# Editing a nanobody against a YciI family protein

The starting design is a nanobody (VHH) with no well-defined position on its target, a YciI family protein from Parvularcula marina. All structures and outcomes here are computed, so experiments could tell a different story.

Target sequence: MKYMLLIAEDEAANPMPSGGPAFEAYMAPWAAYTQKLQEAGAMSSGAPLELSHTAKSVRVRDGGRTVQDGPYTDSKEQLGGFYIIEAGSMEEALNWAAECPGAKTGVVEVRPIPGWAE

Starting nanobody: QVQLVESGGGLVQPGGSLRLSCAASGINLVIFNMGWYRQAPGKQRELVARSPYGDSPEYADSVKGRFTISRDNDKSTVYLQMNSLKPEDTAVYYCNILAFDLDRRRFKNSWGQGTQVTVSS

The predicted pose of the binder on its target:
């Protein structure tokens, strides 16, 4: 069964460095985690997202379209990336989420993906 | 795109040595993990040696003491020095690199085409 790992962090408290050794140190735990998922055959997909201020939200009501700038949620921790993983149970998916670097600096939401949606 | 160029394979007698190299190229890449895997006929691909970013090398038990992995980060190149080669080392050796693509802002796991190592008398 597939699970989505939704990774949210406080963007002001843990900004990604622009480059150089600081960027390499920042990204190294993510590289190790990604490789571990791939080696276990557990990684299906994943991507980082741009910062939350770049988001736009769209609603359609009574035939009218409304676009709101910024993230849908107004929270301190904002969605910054995701993984889609293959795991045999929620417990296994939670174990993967706990190993994620984002679980230490933010939160990782684990959501099952129904089999008909694959 | 990550391009990998492997070299250094060939035919060698038991007890001999070979040095494999793998050069990674691409625009706007940061290379993190580099390593070597091998696959003998009828067997699954197995880890030989890995050079994790900023950490000590890891080796398969079957090659410890005989093989040495090293990397040159300035040239984006990983090497495998293979000494005291045995017939059991005969396989296709694959370079593997985990890099971050700065343009797409994602990790990319890339494999070389493989280089044949044959150890026979």
């Amino acid at each position: 069964m597939k699970y989505m790992l939704l990774i949210a962090e406080d963007e002001a408290a843990n900004p990604m460095p622009s480059g150089g050794p600081a960027f390499e140190a920042y990204m190294a735990p993510w590289a190790a985690y990604t490789q571990k998922l791939q080696e276990a055959g557990a990684m299906s997909s994943g991507a980082p997202l741009e910062l939350s201020h770049t988001a736009k939200s769209v609603r359609v009501r009574d035939g009218g379209r409304t676009v709101q700038d910024g993230p849908y949620t107004d929270s301190k921790e904002q969605l910054g990336g995701f993984y889609i993983i293959e795991a045999g149970s929620m417990e296994e998916a939670l174990n993967w989420a706990a190993e994620c670097p984002g679980a230490k600096t933010g939160v990782v939401e684990v959501r099952p993906i129904p089999g008909w949606a694959e | 795109q990550v391009q990998l160029v492997e070299s250094g394979g060939g035919l060698v007698q038991p007890g001999g040595s070979l040095r494999l190299s793998c050069a990674a190229s691409g625009i706007n890449l940061v290379i993190f993990n580099m390593g070597w895997y091998r696959q003998a006929p009828g067997k699954q691909r197995e880890l030989v040696a890995r050079s994790p970013y900023g950490d000590s090398p890891e080796y398969a038990d079957s090659v410890k003491g005989r093989f040495t992995i090293s990397r040159d980060n300035d040239k984006s190149t990983v090497y495998l020095q293979m000494n005291s080669l045995k017939p059991e080392d005969t396989a296709v050796y694959y370079c593997n690199i985990l890099a971050f693509d700065l343009d797409r802002r994602r990790f990319k796991n890339s494999w070389g085409q493989g280089t044949q190592v044959t150890v026979s008398s």

Numbering runs sequentially along each chain, without an antibody scheme. Residues belong to the binder unless marked as the target's, and CDR1 to CDR3 are its binding loops. Each trial is made from, and compared with, the template: the best design so far.

## Trial 1

Problem: F32S/N33T/F107Y/N109Y alters CDR1 and CDR3, where no contacts can yet be assigned. What happens?

Solution: The set is expected to hurt. The binder still has no settled position, so contacts cannot explain why.

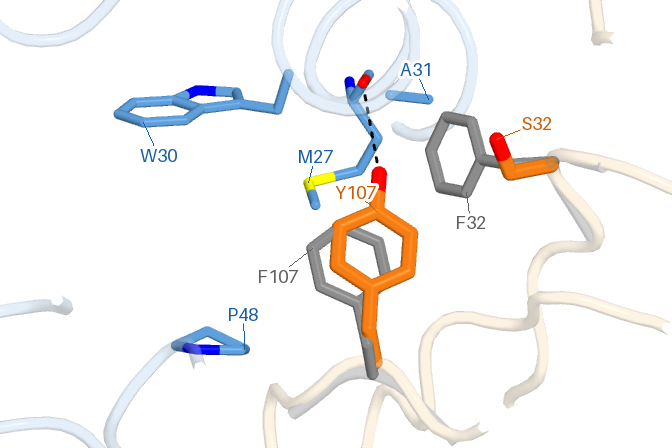
F107Y and F32S near target Met27, Trp30, Ala31 and Pro48, with the old binder overlaid on the new pose (old side chains gray, new orange, target blue). Each close-up shows one of several predicted models, with close polar atoms joined by dashes; some don't hold up in repeat predictions, and the text doesn't count them.

## Trial 2

Problem: N33I replaces a polar CDR1 amide with a branched hydrocarbon. How does it fare?

Solution: This edit is expected to help, and it enters the template. The binder now settles on a helical surface, with Ile33 against target Ala31 and Gln35. Added nonpolar contact may favor this placement.

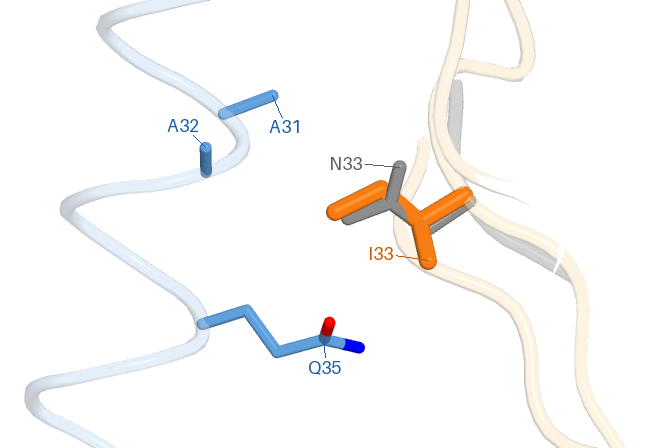
N33I beside target Ala31, Ala32 and Gln35.

## Trial 3

Problem: Asn96 in CDR3 only grazes target Gln35. What does N96L do?

Solution: Leucine is expected to hurt. The binder's position becomes uncertain, which so faint a contact does not readily explain.

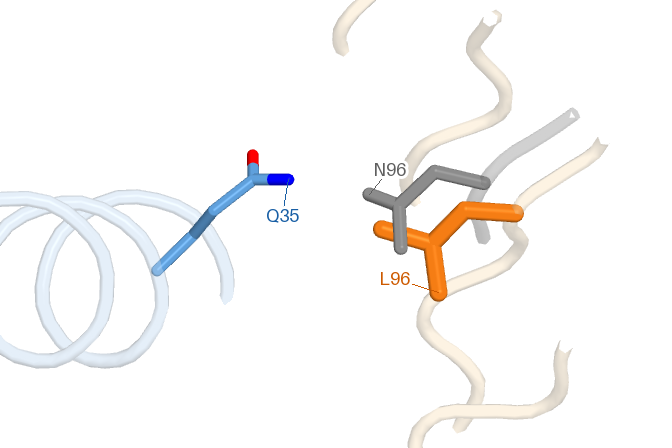
N96L beside target Gln35.

## Trial 4

Problem: Phe32, Leu98 and Phe107 lie along the target between its Glu24 and Gln35, while Arg105 forms a salt bridge with target Glu50. What follows from F32W/L98Y/R105K/F107L?

Solution: Together they are expected to hurt badly, leaving no reliable placement. Larger side chains at 32 and 98 may crowd the helix, though no edit is isolated.

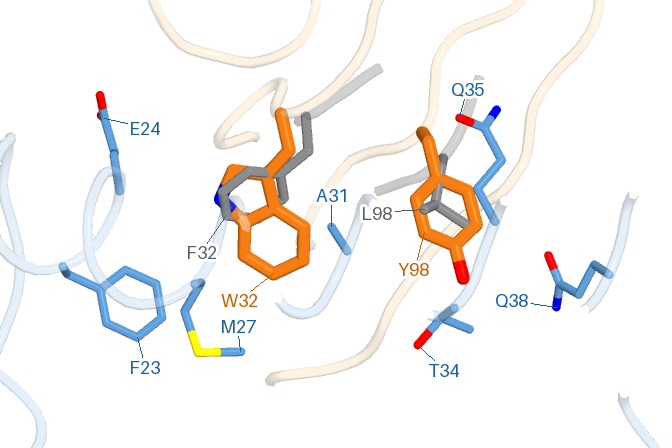
F32W and L98Y along target Glu24, Met27, Ala31, Thr34 and Gln35.

## Trial 5

Problem: Val30 and Phe100 touch target Phe23, Ile33 meets target Ala31, and Asn109 hydrogen-bonds to target Gln38. How does V30T/I33F/F100R/N109Y compare?

Solution: It is expected to hurt greatly. The binder loses its defined position, possibly because Arg100 brings charge to a nonpolar patch.

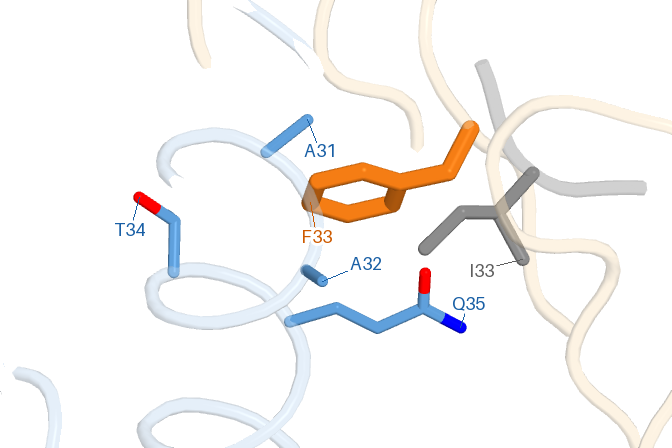
I33F near target Ala31, Ala32, Thr34 and Gln35.

## Trial 6

Problem: Phe32, Phe100 and Phe107 surround target Met27, and Leu102 touches target Phe23. What comes of F32V/F100L/L102I/F107L?

Solution: The combination is expected to hurt severely. No clear complex emerges, suggesting that smaller hydrophobic groups cannot collectively replace the broad rings.

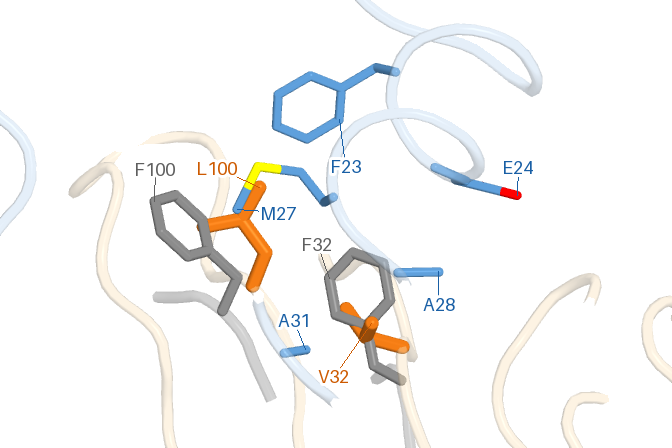
F32V and F100L near target Phe23, Glu24, Met27, Ala28 and Ala31.

## Trial 7

Problem: Arg50 in CDR2 hydrogen-bonds to target Gln35 and pairs with target Glu39. R50D/N96L/L98I/F107T changes it along with CDR3 residues near target Thr34 and Gln35. What is the effect?

Solution: These edits are expected to hurt a great deal, and the placement is unresolved. Asp50 could repel target Glu39, although losing the Phe107 ring may also matter.

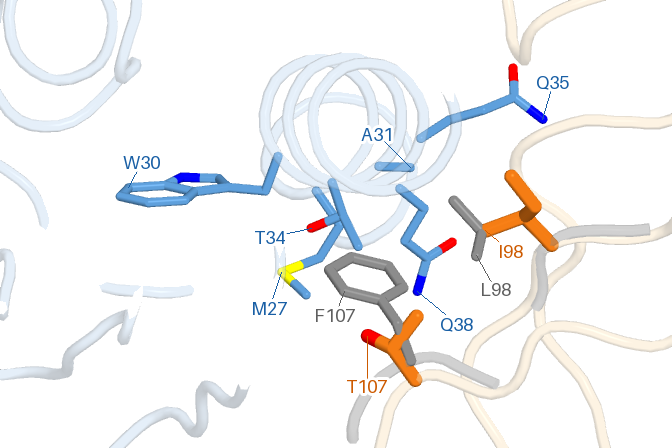
L98I and F107T, overlaid on the earlier pose, near target Met27, Trp30, Thr34 and Gln35.

## Trial 8

Problem: Arg104 in CDR3 makes no lasting target contact. Does the charge reversal R104E matter?

Solution: It is expected to be about neutral, and the template keeps arginine. Glu104 also stays clear of the target, which probably explains the tolerance.

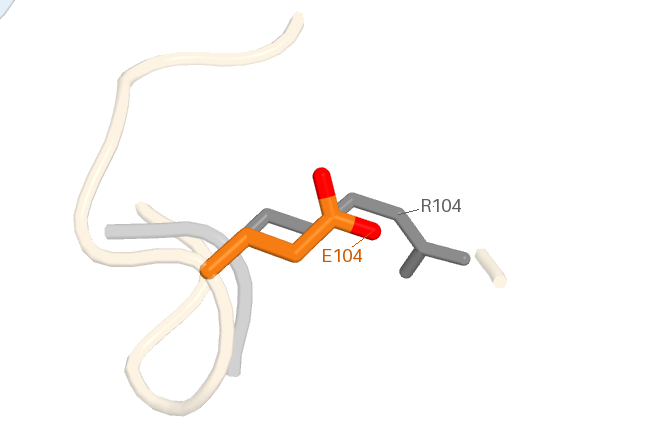
R104E, with no target residue close enough to draw.

## Trial 9

Problem: Phe100 in CDR3 rests against target Phe23 and Met27. What does F100S do?

Solution: Serine is expected to hurt sharply. The binder no longer finds a definite position, probably because a small polar group cannot cover this hydrophobic patch.

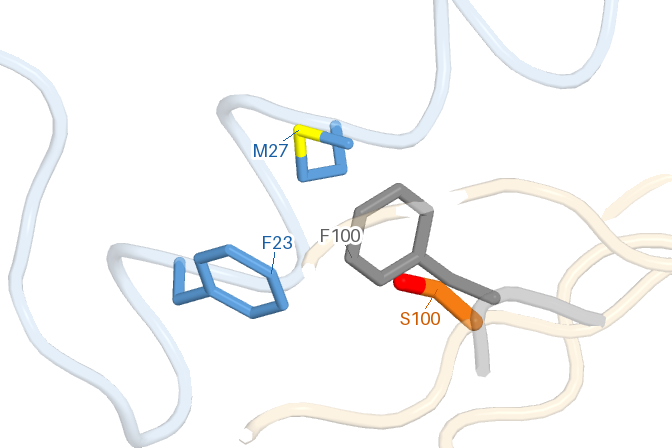
F100S beside target Phe23 and Met27.

## Trial 10

Problem: Tyr53 in CDR2 hydrogen-bonds to target Glu24 and touches target Ala28. R50N/Y53T/L98R/F100V replaces it, the salt-bridging Arg50 and the helix-facing Leu98 and Phe100. What results?

Solution: The group is expected to hurt heavily, with no dependable arrangement remaining. Lost rings and relocated charge are both plausible causes.

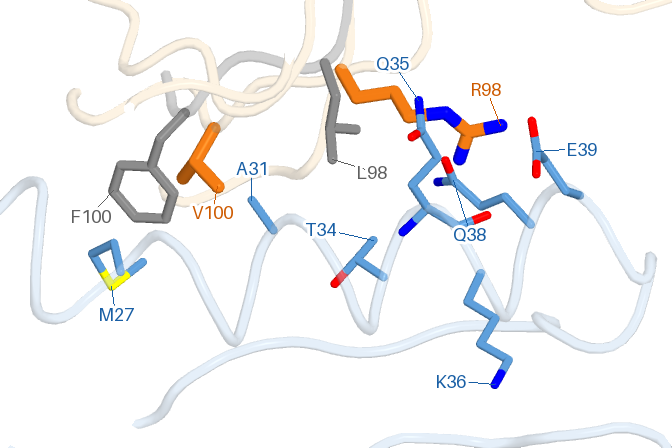
L98R and F100V, overlaid on the earlier pose, near target Met27, Ala31, Thr34 and Gln35.

## Trial 11

Problem: Ile33 and Arg50 meet target Gln35, Tyr53 meets target Glu24, and Phe107 lies against target Trp30. How does I33Q/R50I/Y53K/F107Y fare?

Solution: This set is expected to hurt badly. The fit becomes uncertain, perhaps through loss of the Arg50 salt bridge or burial of the Tyr107 hydroxyl.

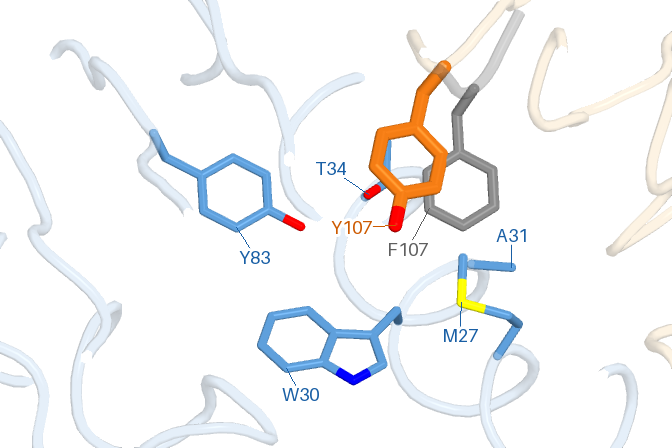
F107Y, overlaid on the earlier pose, near target Met27, Trp30, Ala31, Thr34 and Tyr83.

## Trial 12

Problem: Phe32 and Tyr53 share target Glu24 and Ala28, Leu102 touches target Phe23, and Arg105 pairs with target Glu50. What about F32W/Y53L/L102F/R105N?

Solution: Jointly, the edits are expected to hurt greatly. No firm placement survives, and either added bulk or the missing charge could contribute.

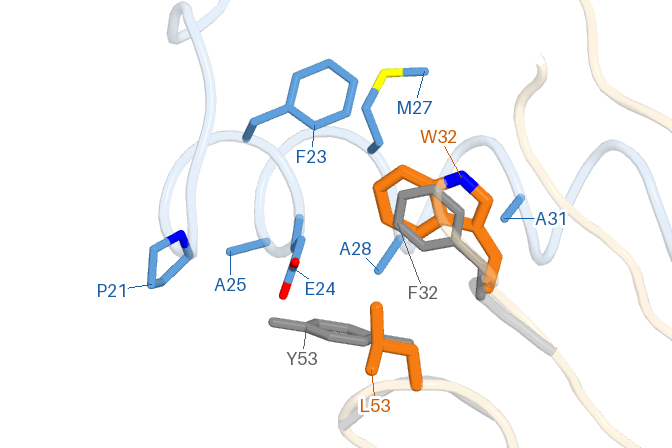
F32W and Y53L, overlaid on the earlier pose, near target Phe23, Glu24, Met27 and Ala28.

## Trial 13

Problem: F100I puts a branched hydrocarbon where Phe100 meets target Phe23 and Met27. What happens?

Solution: Isoleucine is expected to hurt severely, leaving the binder's position unclear. Taken with F100S, this suggests the site needs the ring's reach or flat shape as well as hydrophobicity.

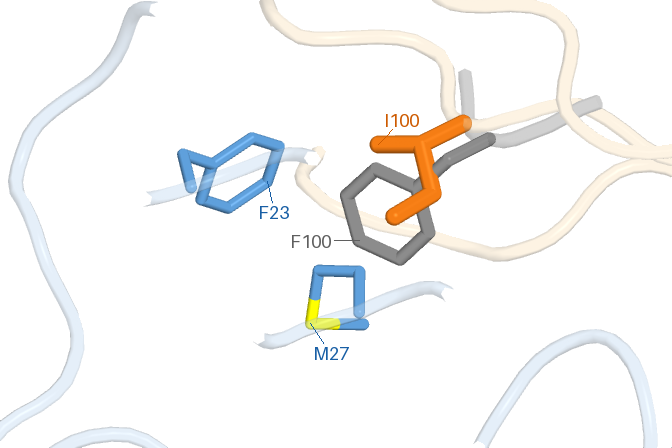
F100I beside target Phe23 and Met27.

## Trial 14

Problem: Val30 and Tyr53 touch target Glu24, while Arg50 and Arg105 pair with target glutamates. What does V30N/R50T/Y53F/R105Y bring?

Solution: It is expected to hurt a great deal. The complex is poorly defined, plausibly because those salt bridges disappear, though the other edits may share responsibility.

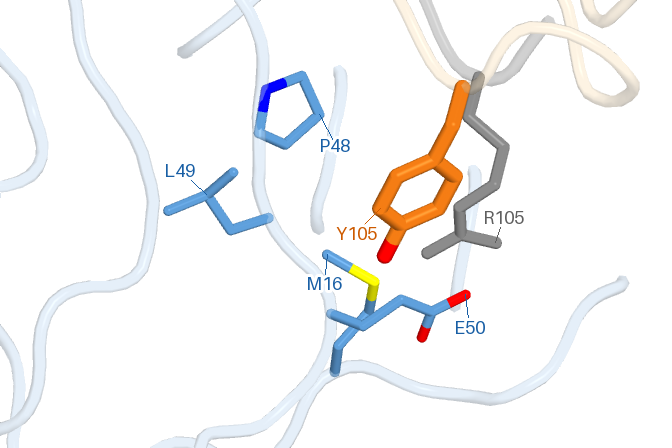
R105Y near target Met16, Pro48, Leu49 and Glu50.

## Trial 15

Problem: Val30 touches target Phe23 and Glu24, Phe32 and Ile33 lie along the helix, and Asn109 hydrogen-bonds to target Gln38. How does V30I/F32Y/I33N/N109Y compare?

Solution: The set is expected to help greatly and is carried into the template. Ile30 keeps valine's partners, and Tyr32 keeps the ring contacts while adding a hydrogen bond to the backbone of target Glu24. The restored Asn33 hydrogen-bonds to target Gln35, against which Arg50 stops packing, and Tyr109 leans on target Gln38.

Preserving shape while adding polar contacts may explain the gain, but the contributions are not separated. Isoleucine at 33 is evidently dispensable in this setting.

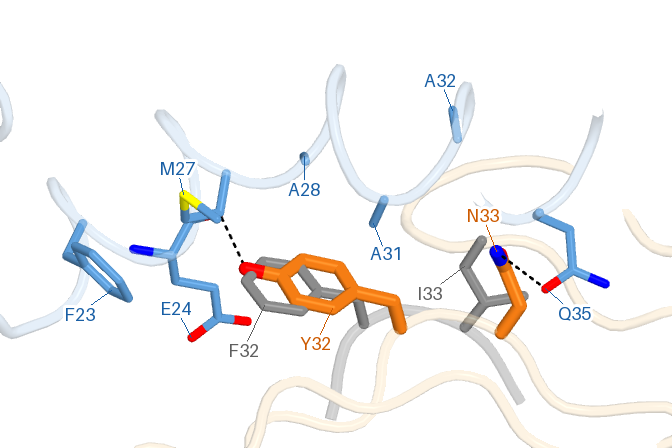
F32Y and I33N along target Glu24, Met27, Ala28, Ala31 and Gln35.

## Trial 16

Problem: Tyr32 hydrogen-bonds to the backbone of target Glu24. What is the effect of Y32F?

Solution: Reverting is expected to hurt, so tyrosine stays. Phe32 touches the same residues without that bond, while Asn96 gains one to target Gln35. The hydroxyl thus appears to contribute in its own right.

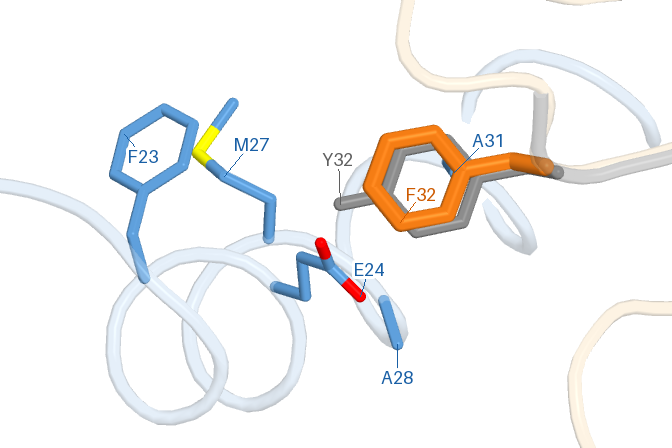
Y32F near target Phe23, Glu24, Met27, Ala28 and Ala31.

## Trial 17

Problem: Pro52 in CDR2 has no consistent target partner. What does P52R do?

Solution: Arginine is expected to hurt and is not kept. It forms a salt bridge with target Glu39, but hydrogen bonds from framework Tyr37 to that glutamate and from Tyr53 to target Glu24 vanish. The new pairing may displace existing contacts, or the loop may need proline's rigidity.

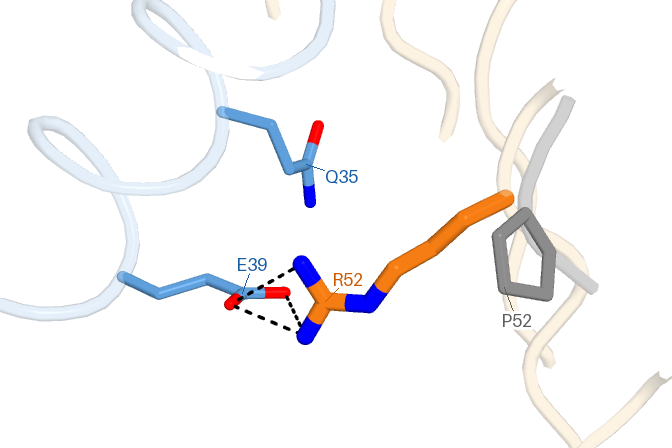
P52R beside target Gln35 and Glu39.

## Trial 18

Problem: Met34 in CDR1 makes no persistent contact with the target. How does M34W fare?

Solution: Tryptophan is expected to help and joins the template. It makes no persistent contact either, and Asn33 loses its hydrogen bond to target Gln35, so contacts do not explain the gain. This position usually faces a nanobody's core, where a larger residue might adjust the loop.

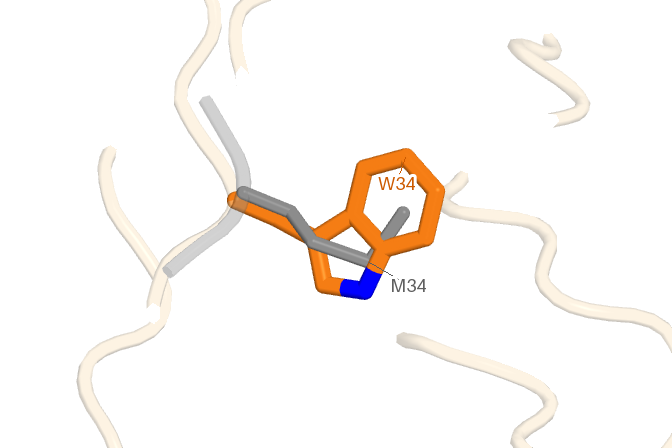
M34W, with no target residue near enough to show.

## Trial 19

Problem: Tyr32 spans target Glu24, Met27, Ala28 and Ala31. What follows from Y32V?

Solution: Valine is expected to hurt badly, and the template stands. The binder loses its clear placement, probably because valine supplies neither the ring's surface nor the hydroxyl.

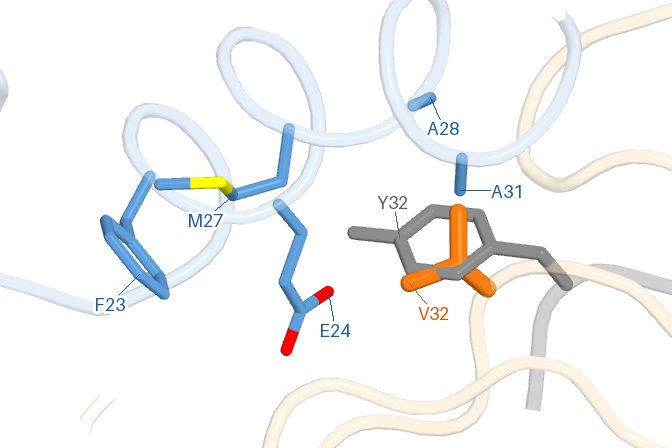
Y32V near target Phe23, Glu24, Met27, Ala28 and Ala31.

## What this target wants

The best design comes from trial 18 and differs from the start by V30I/F32Y/M34W/N109Y. It is predicted to be far better than the start, with moderate confidence in its interface.

Final nanobody: QVQLVESGGGLVQPGGSLRLSCAASGINLIIYNWGWYRQAPGKQRELVARSPYGDSPEYADSVKGRFTISRDNDKSTVYLQMNSLKPEDTAVYYCNILAFDLDRRRFKYSWGQGTQVTVSS

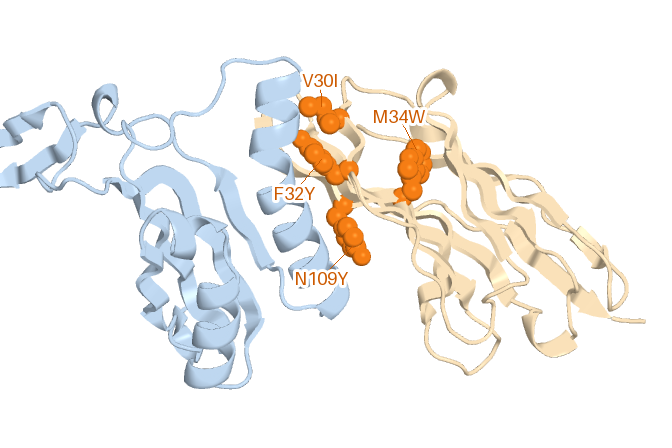
The final complex, with the target pale blue, the binder pale orange and side chains that differ from the start as orange spheres.

The predictions favor aromatic rings against the target's helical face. Single edits give the clearest support to Phe100, over target Phe23 and Met27, and to Tyr32, which both covers the helix and bonds to its backbone. Away from the interface, they favor Trp34.

Other preferences rest on modelled contacts and combined edits. Nonpolar Ile30 meets target Phe23, Leu98 and aromatic Phe107 cover target Ala31 and Thr34, and the rings of Tyr53 and Tyr109 meet target Ala28 and Gln38, respectively. Positive Arg50 and the Tyr37 hydroxyl engage target Glu39, while Arg105 pairs with target Glu50. Position 33, against target Gln35, accepts isoleucine or asparagine, depending on the accompanying residues.

The predictions disfavor small replacements for the rings at 32 and 100, leucine at 96, arginine at 52, and combinations that strip away the Phe107 ring or the salt-bridging arginines.